The target was a THUMP domain-containing protein from Agaricomycetes, or possibly one domain of it. The binding site consisted of a helix, a neighbouring strand and the adjoining loops.

Target sequence: MPASESKDKKRSYDGSENKTKKKKFRSDGTSIWTRPHVDGPGVWASCVRGKEKGAVGELYDVFESLASEMWPEEKSNDVDGGSDSEDSSNQKNSCHFSLEEQIASEVSAIKRPKRETRFANCKTNTQCVVFISCKPPVDPVELVVRHIKNIQETGVTRTRFIHRLVPVSGSCTANPLQIQSLCCSIFEPFFAKHGDKKFTYKIEPRVRNHTTMDRMTIIQTVAQCIPEGHTVSLTEPEIFILVEVFKSTFGVSIVEDYYALAKFNVTELAQKFDATGEESRVHKVQQGDDSGNSK

The starting design, a minibinder of 78 residues: MIELLMSFYKIIAEEGEDDDDVIEFEDKLQHLIIMKMEYERNGGEDDEEEEEAIIDKLKEVLELFFILFREYLRRRNQ

Modelled complex:
Amino acid sequence: MPASESKDKKRSYDGSENKTKKKKFRSDGTSIWTRPHVDGPGVWASCVRGKEKGAVGELYDVFESLASEMWPEEKSNDVDGGSDSEDSSNQKNSCHFSLEEQIASEVSAIKRPKRETRFANCKTNTQCVVFISCKPPVDPVELVVRHIKNIQETGVTRTRFIHRLVPVSGSCTANPLQIQSLCCSIFEPFFAKHGDKKFTYKIEPRVRNHTTMDRMTIIQTVAQCIPEGHTVSLTEPEIFILVEVFKSTFGVSIVEDYYALAKFNVTELAQKFDATGEESRVHKVQQGDDSGNSK
Amino acid sequence: MIELLMSFYKIIAEEGEDDDDVIEFEDKLQHLIIMKMEYERNGGEDDEEEEEAIIDKLKEVLELFFILFREYLRRRNQ
């Protein structure tokens, strides 16, 4: 292969990753890697202003716990389980190496964002807004529904800084063609799974920091992807089409019982458990503005 | 008419409120838009029942529009 050929002037080895270490090591350091933009299926979360890092940490704890129970991470037929998780290789190294090597290993782990977890924080560049992307086999809808049901049953939120969760089964750029493509790819399997059943539905849009597509145009675009025979119900729809648009990113999911699940509003659920007070105190964030340590 | 209603919604939603009245207006407007879209998707073939349902929904939206528009004007006159 001629060196002058192909990306050769890109350097046959791709050293550009090393040259960007400054941004990768900055402040994401708390073993939580931040991806540069929102991508894929995942969960949007609104949180206490200035507590975004804490919110991400809380979501990691909850989501990892739930996902290990719901989708055990084994080398069954999961394609990406090829090697045991990076965690096990990390632990092996720490058992028998010097302190300097152990420190170097920890630093290297910080540089390996995608290999460490099924969940990744994606930069939103906006206060109060966090996105946690999910890798297969994790289903963001099932994940959030499970978490909310657990809160409804126990009164324990396991989070102090989270207000609301919005799962999305996929993401794309917010334009009509990509929205149509994404919605069709998500809607077609869902409706086909249910055969001839005709659903009542409602589209629940939330649009933030976005001015390119009008909100009602987004609704129309999504609705065009719903097969014939399904009807709108504003009061008790059987399914909800959750639409989340943030800046240039569109996401969509199909959920059942959205209102019965308190619209995934963790704060509201915590307040509902205020029947005895003591559980409410645990779940009501002590909302003194003192907890507004921004970083 | 629908374009006017969509323009008005954009104005009142821009105030950044999850006001119950704004939510209700959005919901009813969404329903009207989808009904009209489905009517057009089916070719609009001589279906008086569907046309009448669309007109009835439009009346519901217009009633709420006038209430909200009056409130909007009152707030701007403060």

All structures were predicted, and each outcome came from comparing modelled interfaces, so nothing here was measured.

The binder's second helix made most of the starting contacts. Its E26 and D27 formed salt bridges with target R215 and K202, respectively, and its Q30 hydrogen-bonded to the backbone of target I203. Binder L29, I33, I34 and M37 lay along the target helix, while H31 and R41 reached the loop beyond it. From the first helix, binder M6 and Y9 rested against target M216.

The first step combined M6Q and Q30E, and predicted affinity fell. Binder Q6 only grazed target M216, where the methionine had packed. E30 gave up the hydrogen bond to target I203 and paired with R215, while binder D27 lost its salt bridge and E38 gained a hydrogen bond to target Y201. Poorer cover of M216, or a charge beside nonpolar side chains, may have outweighed the new contacts. The starting design remained the parent sequence, the one on which further mutations were made.

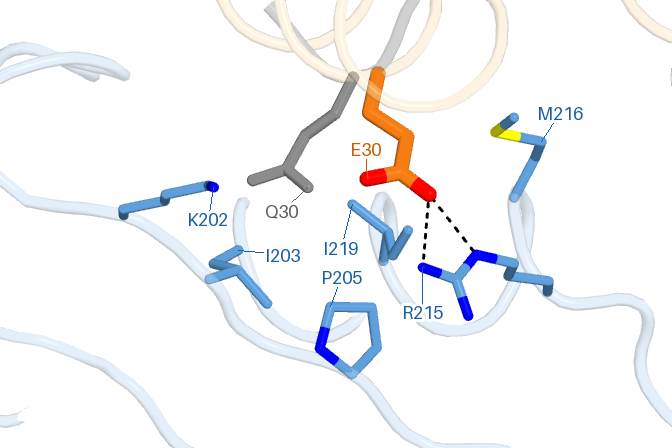
Q30E near target I203, R215 and M216, with the old side chain in gray, the new one in orange and target residues in blue. Each close-up shows one of several predicted models, with close polar atoms joined by dashes; some don't hold up in repeat predictions, and the text doesn't count them.

Next came Q30L with R41K, which gave a predicted loss. Both original residues had hydrogen-bonded to the target backbone, Q30 at I203 and R41 at Q224 and I226. A leucine side chain cannot make such a bond, but the variant could not be placed reliably, so the cause stayed uncertain.

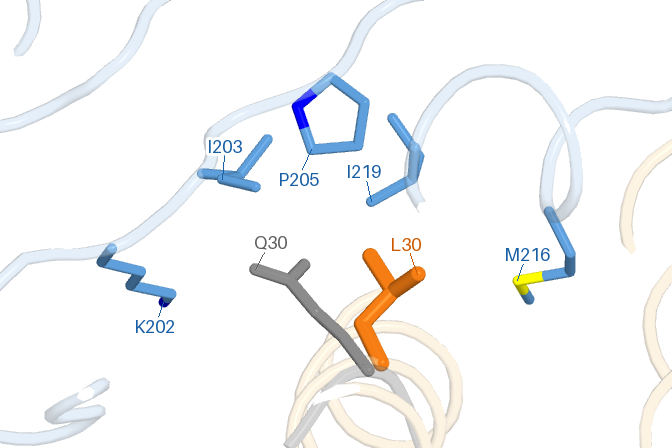
Q30L beside target I203, M216 and I219.

With E26I and Q30W, predicted affinity fell sharply. The pair removed the acid that had paired with target R215 and put a large ring where glutamine had fitted against target I203 and I219. Crowding was a plausible cause, though there was no trustworthy pose to confirm it.

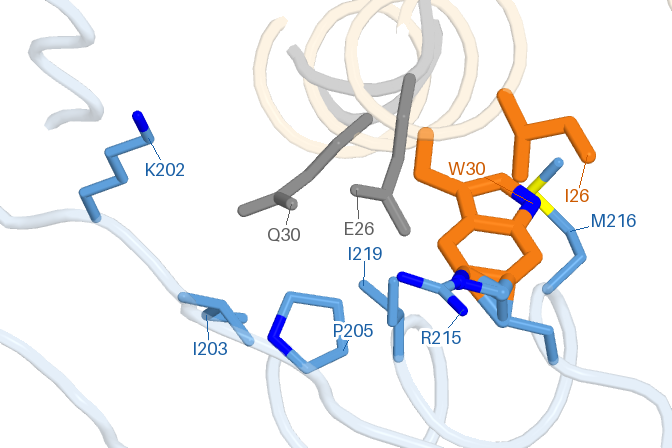
Q30W and E26I with target I203, R215, M216 and I219.

D27N and I34L together produced a predicted loss. Binder D27 had supplied a charge opposite target K202, and I34 had sat against target A223 and V232. Leucine is similarly hydrophobic but branches farther from the backbone, so shape may have mattered. The modelled complex was too uncertain to separate the two effects.

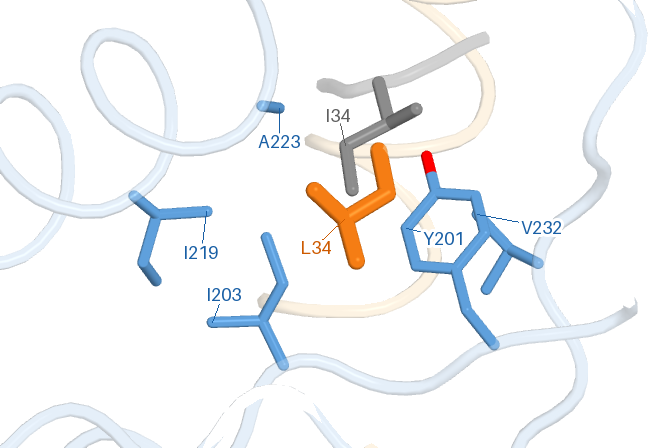
I34L among target Y201, I203, I219, A223 and V232.

The triple mutation H31E, I33R and I34A brought a large predicted loss. Binder H31 had touched target V232 and L234, I33 had touched M216 and Q220, and I34 had touched A223 and V232. No dependable binding mode emerged. Adding charges and shrinking a hydrophobic side chain probably suited this largely nonpolar surface poorly.

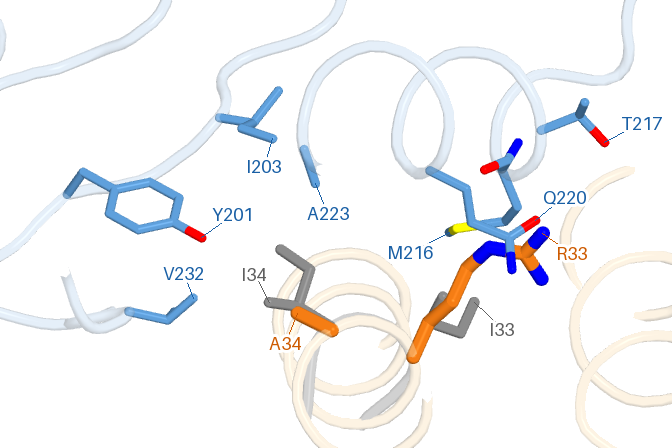
I34A and I33R, laid onto the earlier design's pose, near target M216, Q220, A223 and V232.

Y9N with D27N left predicted affinity about the same. Binder N9 lost the tyrosine's hydrogen bond to target R215 and hardly reached M216. N27 still lay against target L234, without the salt bridge to K202. Those polar contacts therefore looked dispensable, which pointed to I34L as the likelier culprit when it accompanied D27N. Neither mutation was kept.

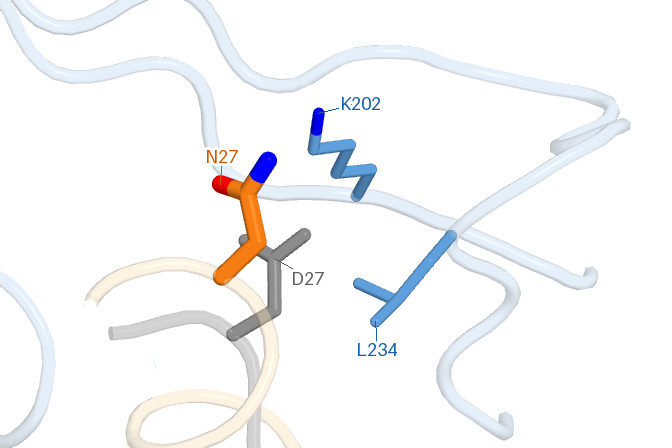
D27N next to target K202 and L234.

When E26Y was paired with K28Y, predicted affinity fell steeply. Binder E26 had lain against target R215 and M216, whereas K28 had only brushed target L234. The variant's contacts could not be established, but this step and the one containing E26I both suggested that position 26 was a poor place for nonpolar bulk.

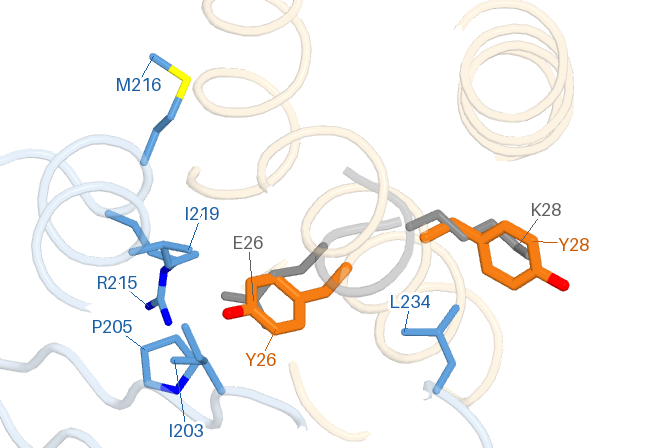
E26Y and K28Y with target R215, M216 and L234.

Q30I plus M37H resulted in a predicted loss. Isoleucine replaced the amide that had bonded to target I203, and a polar ring replaced the flexible methionine lying on target A223 and Q224. Either could have fitted badly, and the pose was too doubtful to say which. The parent sequence was still the starting design.

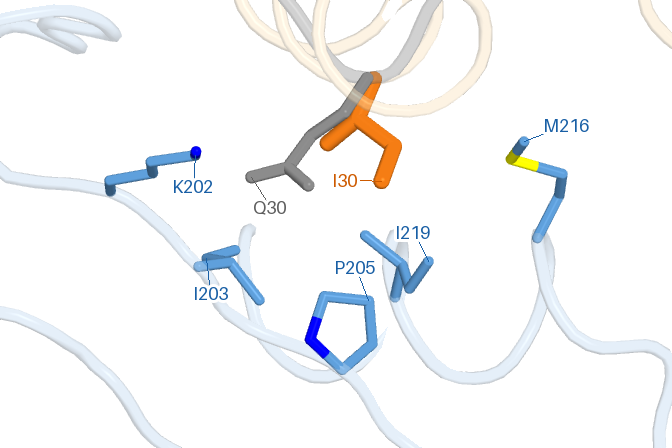
Q30I close to target I203, M216 and I219.

M37V and R41K followed, and predicted affinity rose. The smaller V37 kept the contacts with target A223 and Q224. K41 hydrogen-bonded to the target backbone at A223 and I226, where arginine had used Q224 and I226, and it also leaned on Q224 and E228. Exposed carbonyls at the end of a helix are good partners for a lysine.

Elsewhere, binder I34 gained packing against target I203 and I219, and E38 gained a hydrogen bond to target Y201. Binder D27 lost its contacts, and Q30 lost its backbone hydrogen bond. A closer fit around I34 may have more than compensated. R41K had also appeared in a losing pair, so lysine alone could not be credited. Both mutations entered the parent sequence.

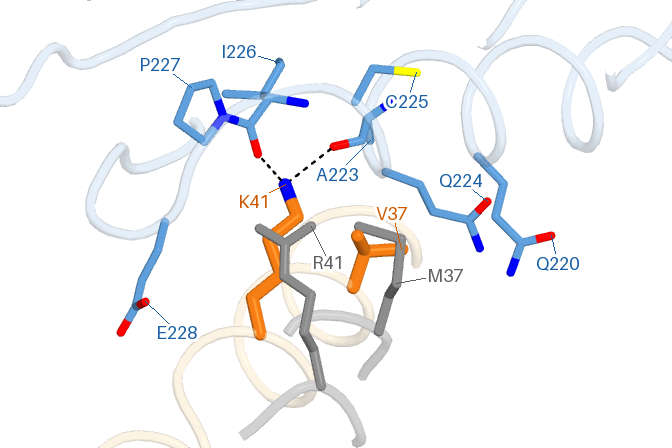
R41K and M37V near target A223, Q224, I226 and E228.

On that background, E17M and L29H gave a predicted loss. Binder position 17, in a loop, had no stable target contact before or after. H29 touched target M216 as leucine had, but binder Y9 lost its packing on M216 and E26 its packing on R215, although Q30 regained its backbone hydrogen bond. Histidine may have been too polar a neighbour for the target methionine.

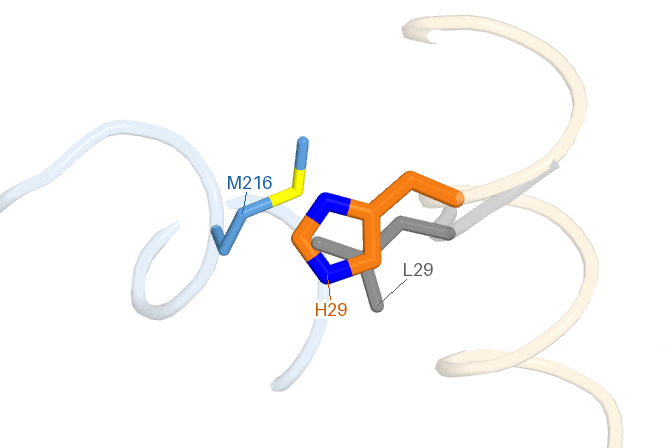
L29H beside target M216.

After M6F, K10E and E38I were introduced together, predicted affinity fell. F6 extended the packing at target M216 to R215 and I219, while E10 lost the lysine's contact with target D214. Binder E38 had hydrogen-bonded to target Y201 and the backbone of V232, but I38 scarcely reached the target. The binder also shifted, and its Y9 and L29 came off M216. Losing the glutamate's hydrogen bonds was one reasonable explanation, though this step did not isolate it.

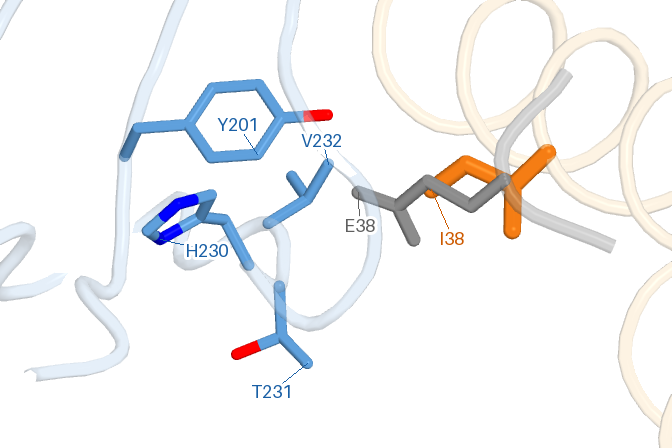
E38I with target Y201, H230, T231 and V232.

E26S and Q30S yielded a predicted gain. S26 replaced the glutamate's salt bridge and packing with a hydrogen bond to target R215, and S30 kept the glutamine's contacts with target M216 and I219. The contacts alone did not explain the gain. Small polar residues may simply have fitted this stretch more easily, in keeping with the losses seen with larger replacements at both positions. Both serines were carried forward.

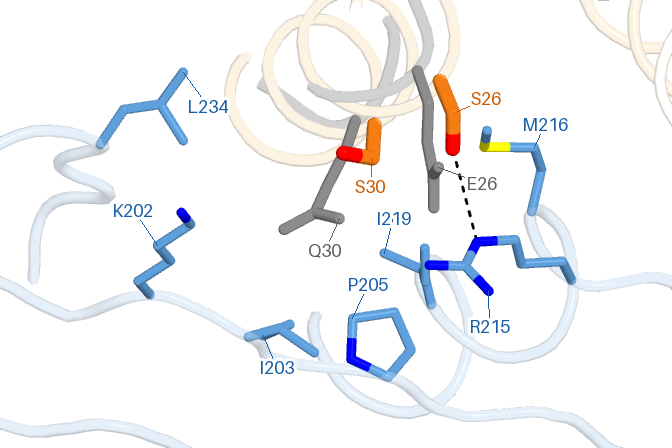
Q30S and E26S near target R215, M216 and I219.

The combination of Y9W, K10E and I34F caused a large predicted loss, and the binder's placement became unreliable. Binder I34 had been nestled among target Y201, I203, I219, A223 and V232, where a phenyl ring may not have fitted. The step also enlarged the residue against target R215 and M216 and put an acid in the position facing D214, so the blame could have been shared.

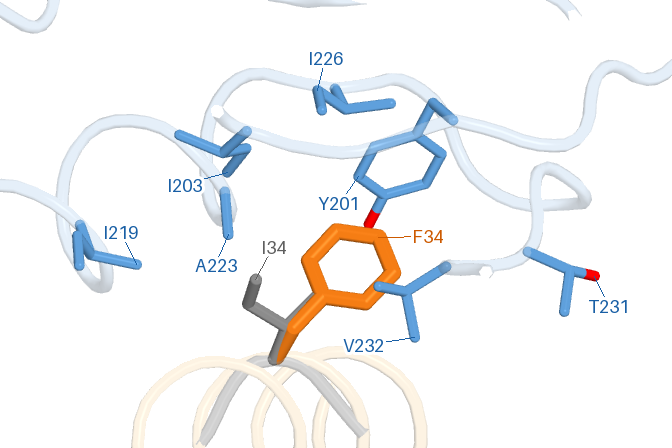
I34F, laid onto the earlier design's pose, among target Y201, I203, I219, A223 and V232.

With M6R, H31K and N42K, predicted affinity rose. R6 preserved the packing on target M216 and added a salt bridge to D214 and hydrogen bonds to T217 and Q220. Arginine seemed well suited here, with a nonpolar stem for the methionine and a charged tip for its polar neighbours. K31 kept the histidine's contacts with target V232 and L234, and K42 settled against target E228, which asparagine had only skimmed. Binder Y9 also recovered its hydrogen bond to target R215, and D27 its contacts with K202 and L234. R6 showed the most obvious change, but the gain belonged to the set, and all three joined the parent sequence.

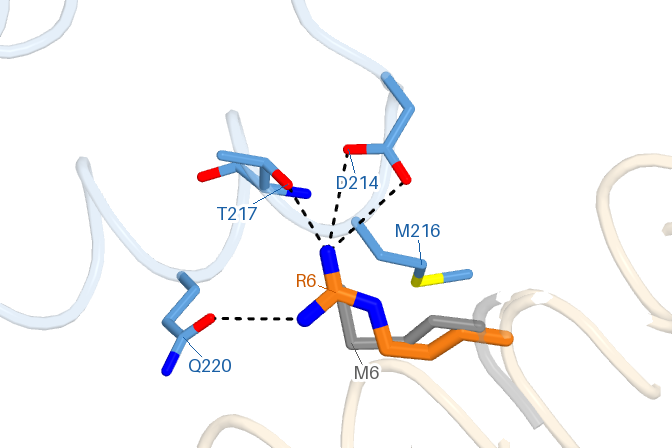
M6R with target D214, M216, T217 and Q220.

R6P, K10E and K57E made no clear difference to predicted affinity. P6 still touched target M216 but lost the arginine's polar contacts. E10 traded a salt bridge with target D214 for a close approach of like charges, while gaining a hydrogen bond to the backbone of R215. Position 57, in the binder's third helix, lost a marginal contact with target L234, and S30 came off M216. The contacts did not explain why this cost so little, which argued against giving R6 too much credit. The parent sequence was retained.

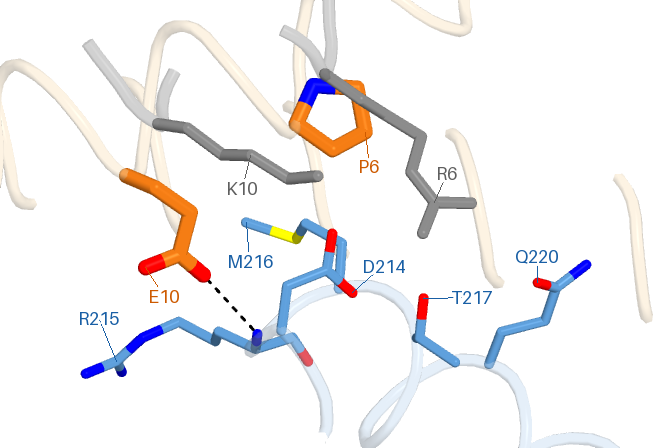
R6P and K10E near target D214, R215 and M216.

The best design overall carried M6R, E26S, Q30S, H31K, M37V, R41K and N42K. It showed a large predicted gain over the start, with a confidently modelled interface.

Final sequence: MIELLRSFYKIIAEEGEDDDDVIEFSDKLSKLIIMKVEYEKKGGEDDEEEEEAIIDKLKEVLELFFILFREYLRRRNQ

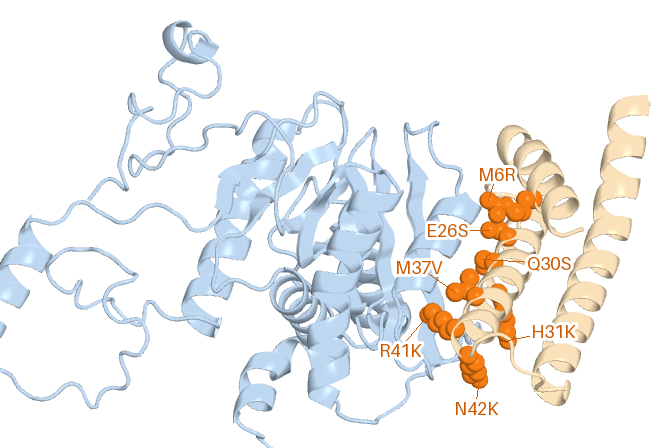
The whole final complex, with the target in pale blue, the binder in pale orange and side chains that differ from the start as orange spheres.

Since mutations always came in groups, the preferences at single positions remained inferences. The predictions favored a hydrophobic core on the binder's second helix: isoleucine at 34 between the target's strand, helix and loop, L29 and I33 against target M216, and a compact valine at 37. Beside that core they favored small polar residues at 26 and 30, a glutamate at 38 for target Y201 and the V232 backbone, and a lysine at 41 for the end of the target helix. Long basic side chains suited binder positions 6, 31 and 42, although the polar contacts at 6, 9, 10 and 27 appeared negotiable. The changes to avoid were bulky or hydrophobic replacements at 26 and 30, polar residues at 29 and 33, loss of the hydrogen bonds at 38, and a different size or shape at 34.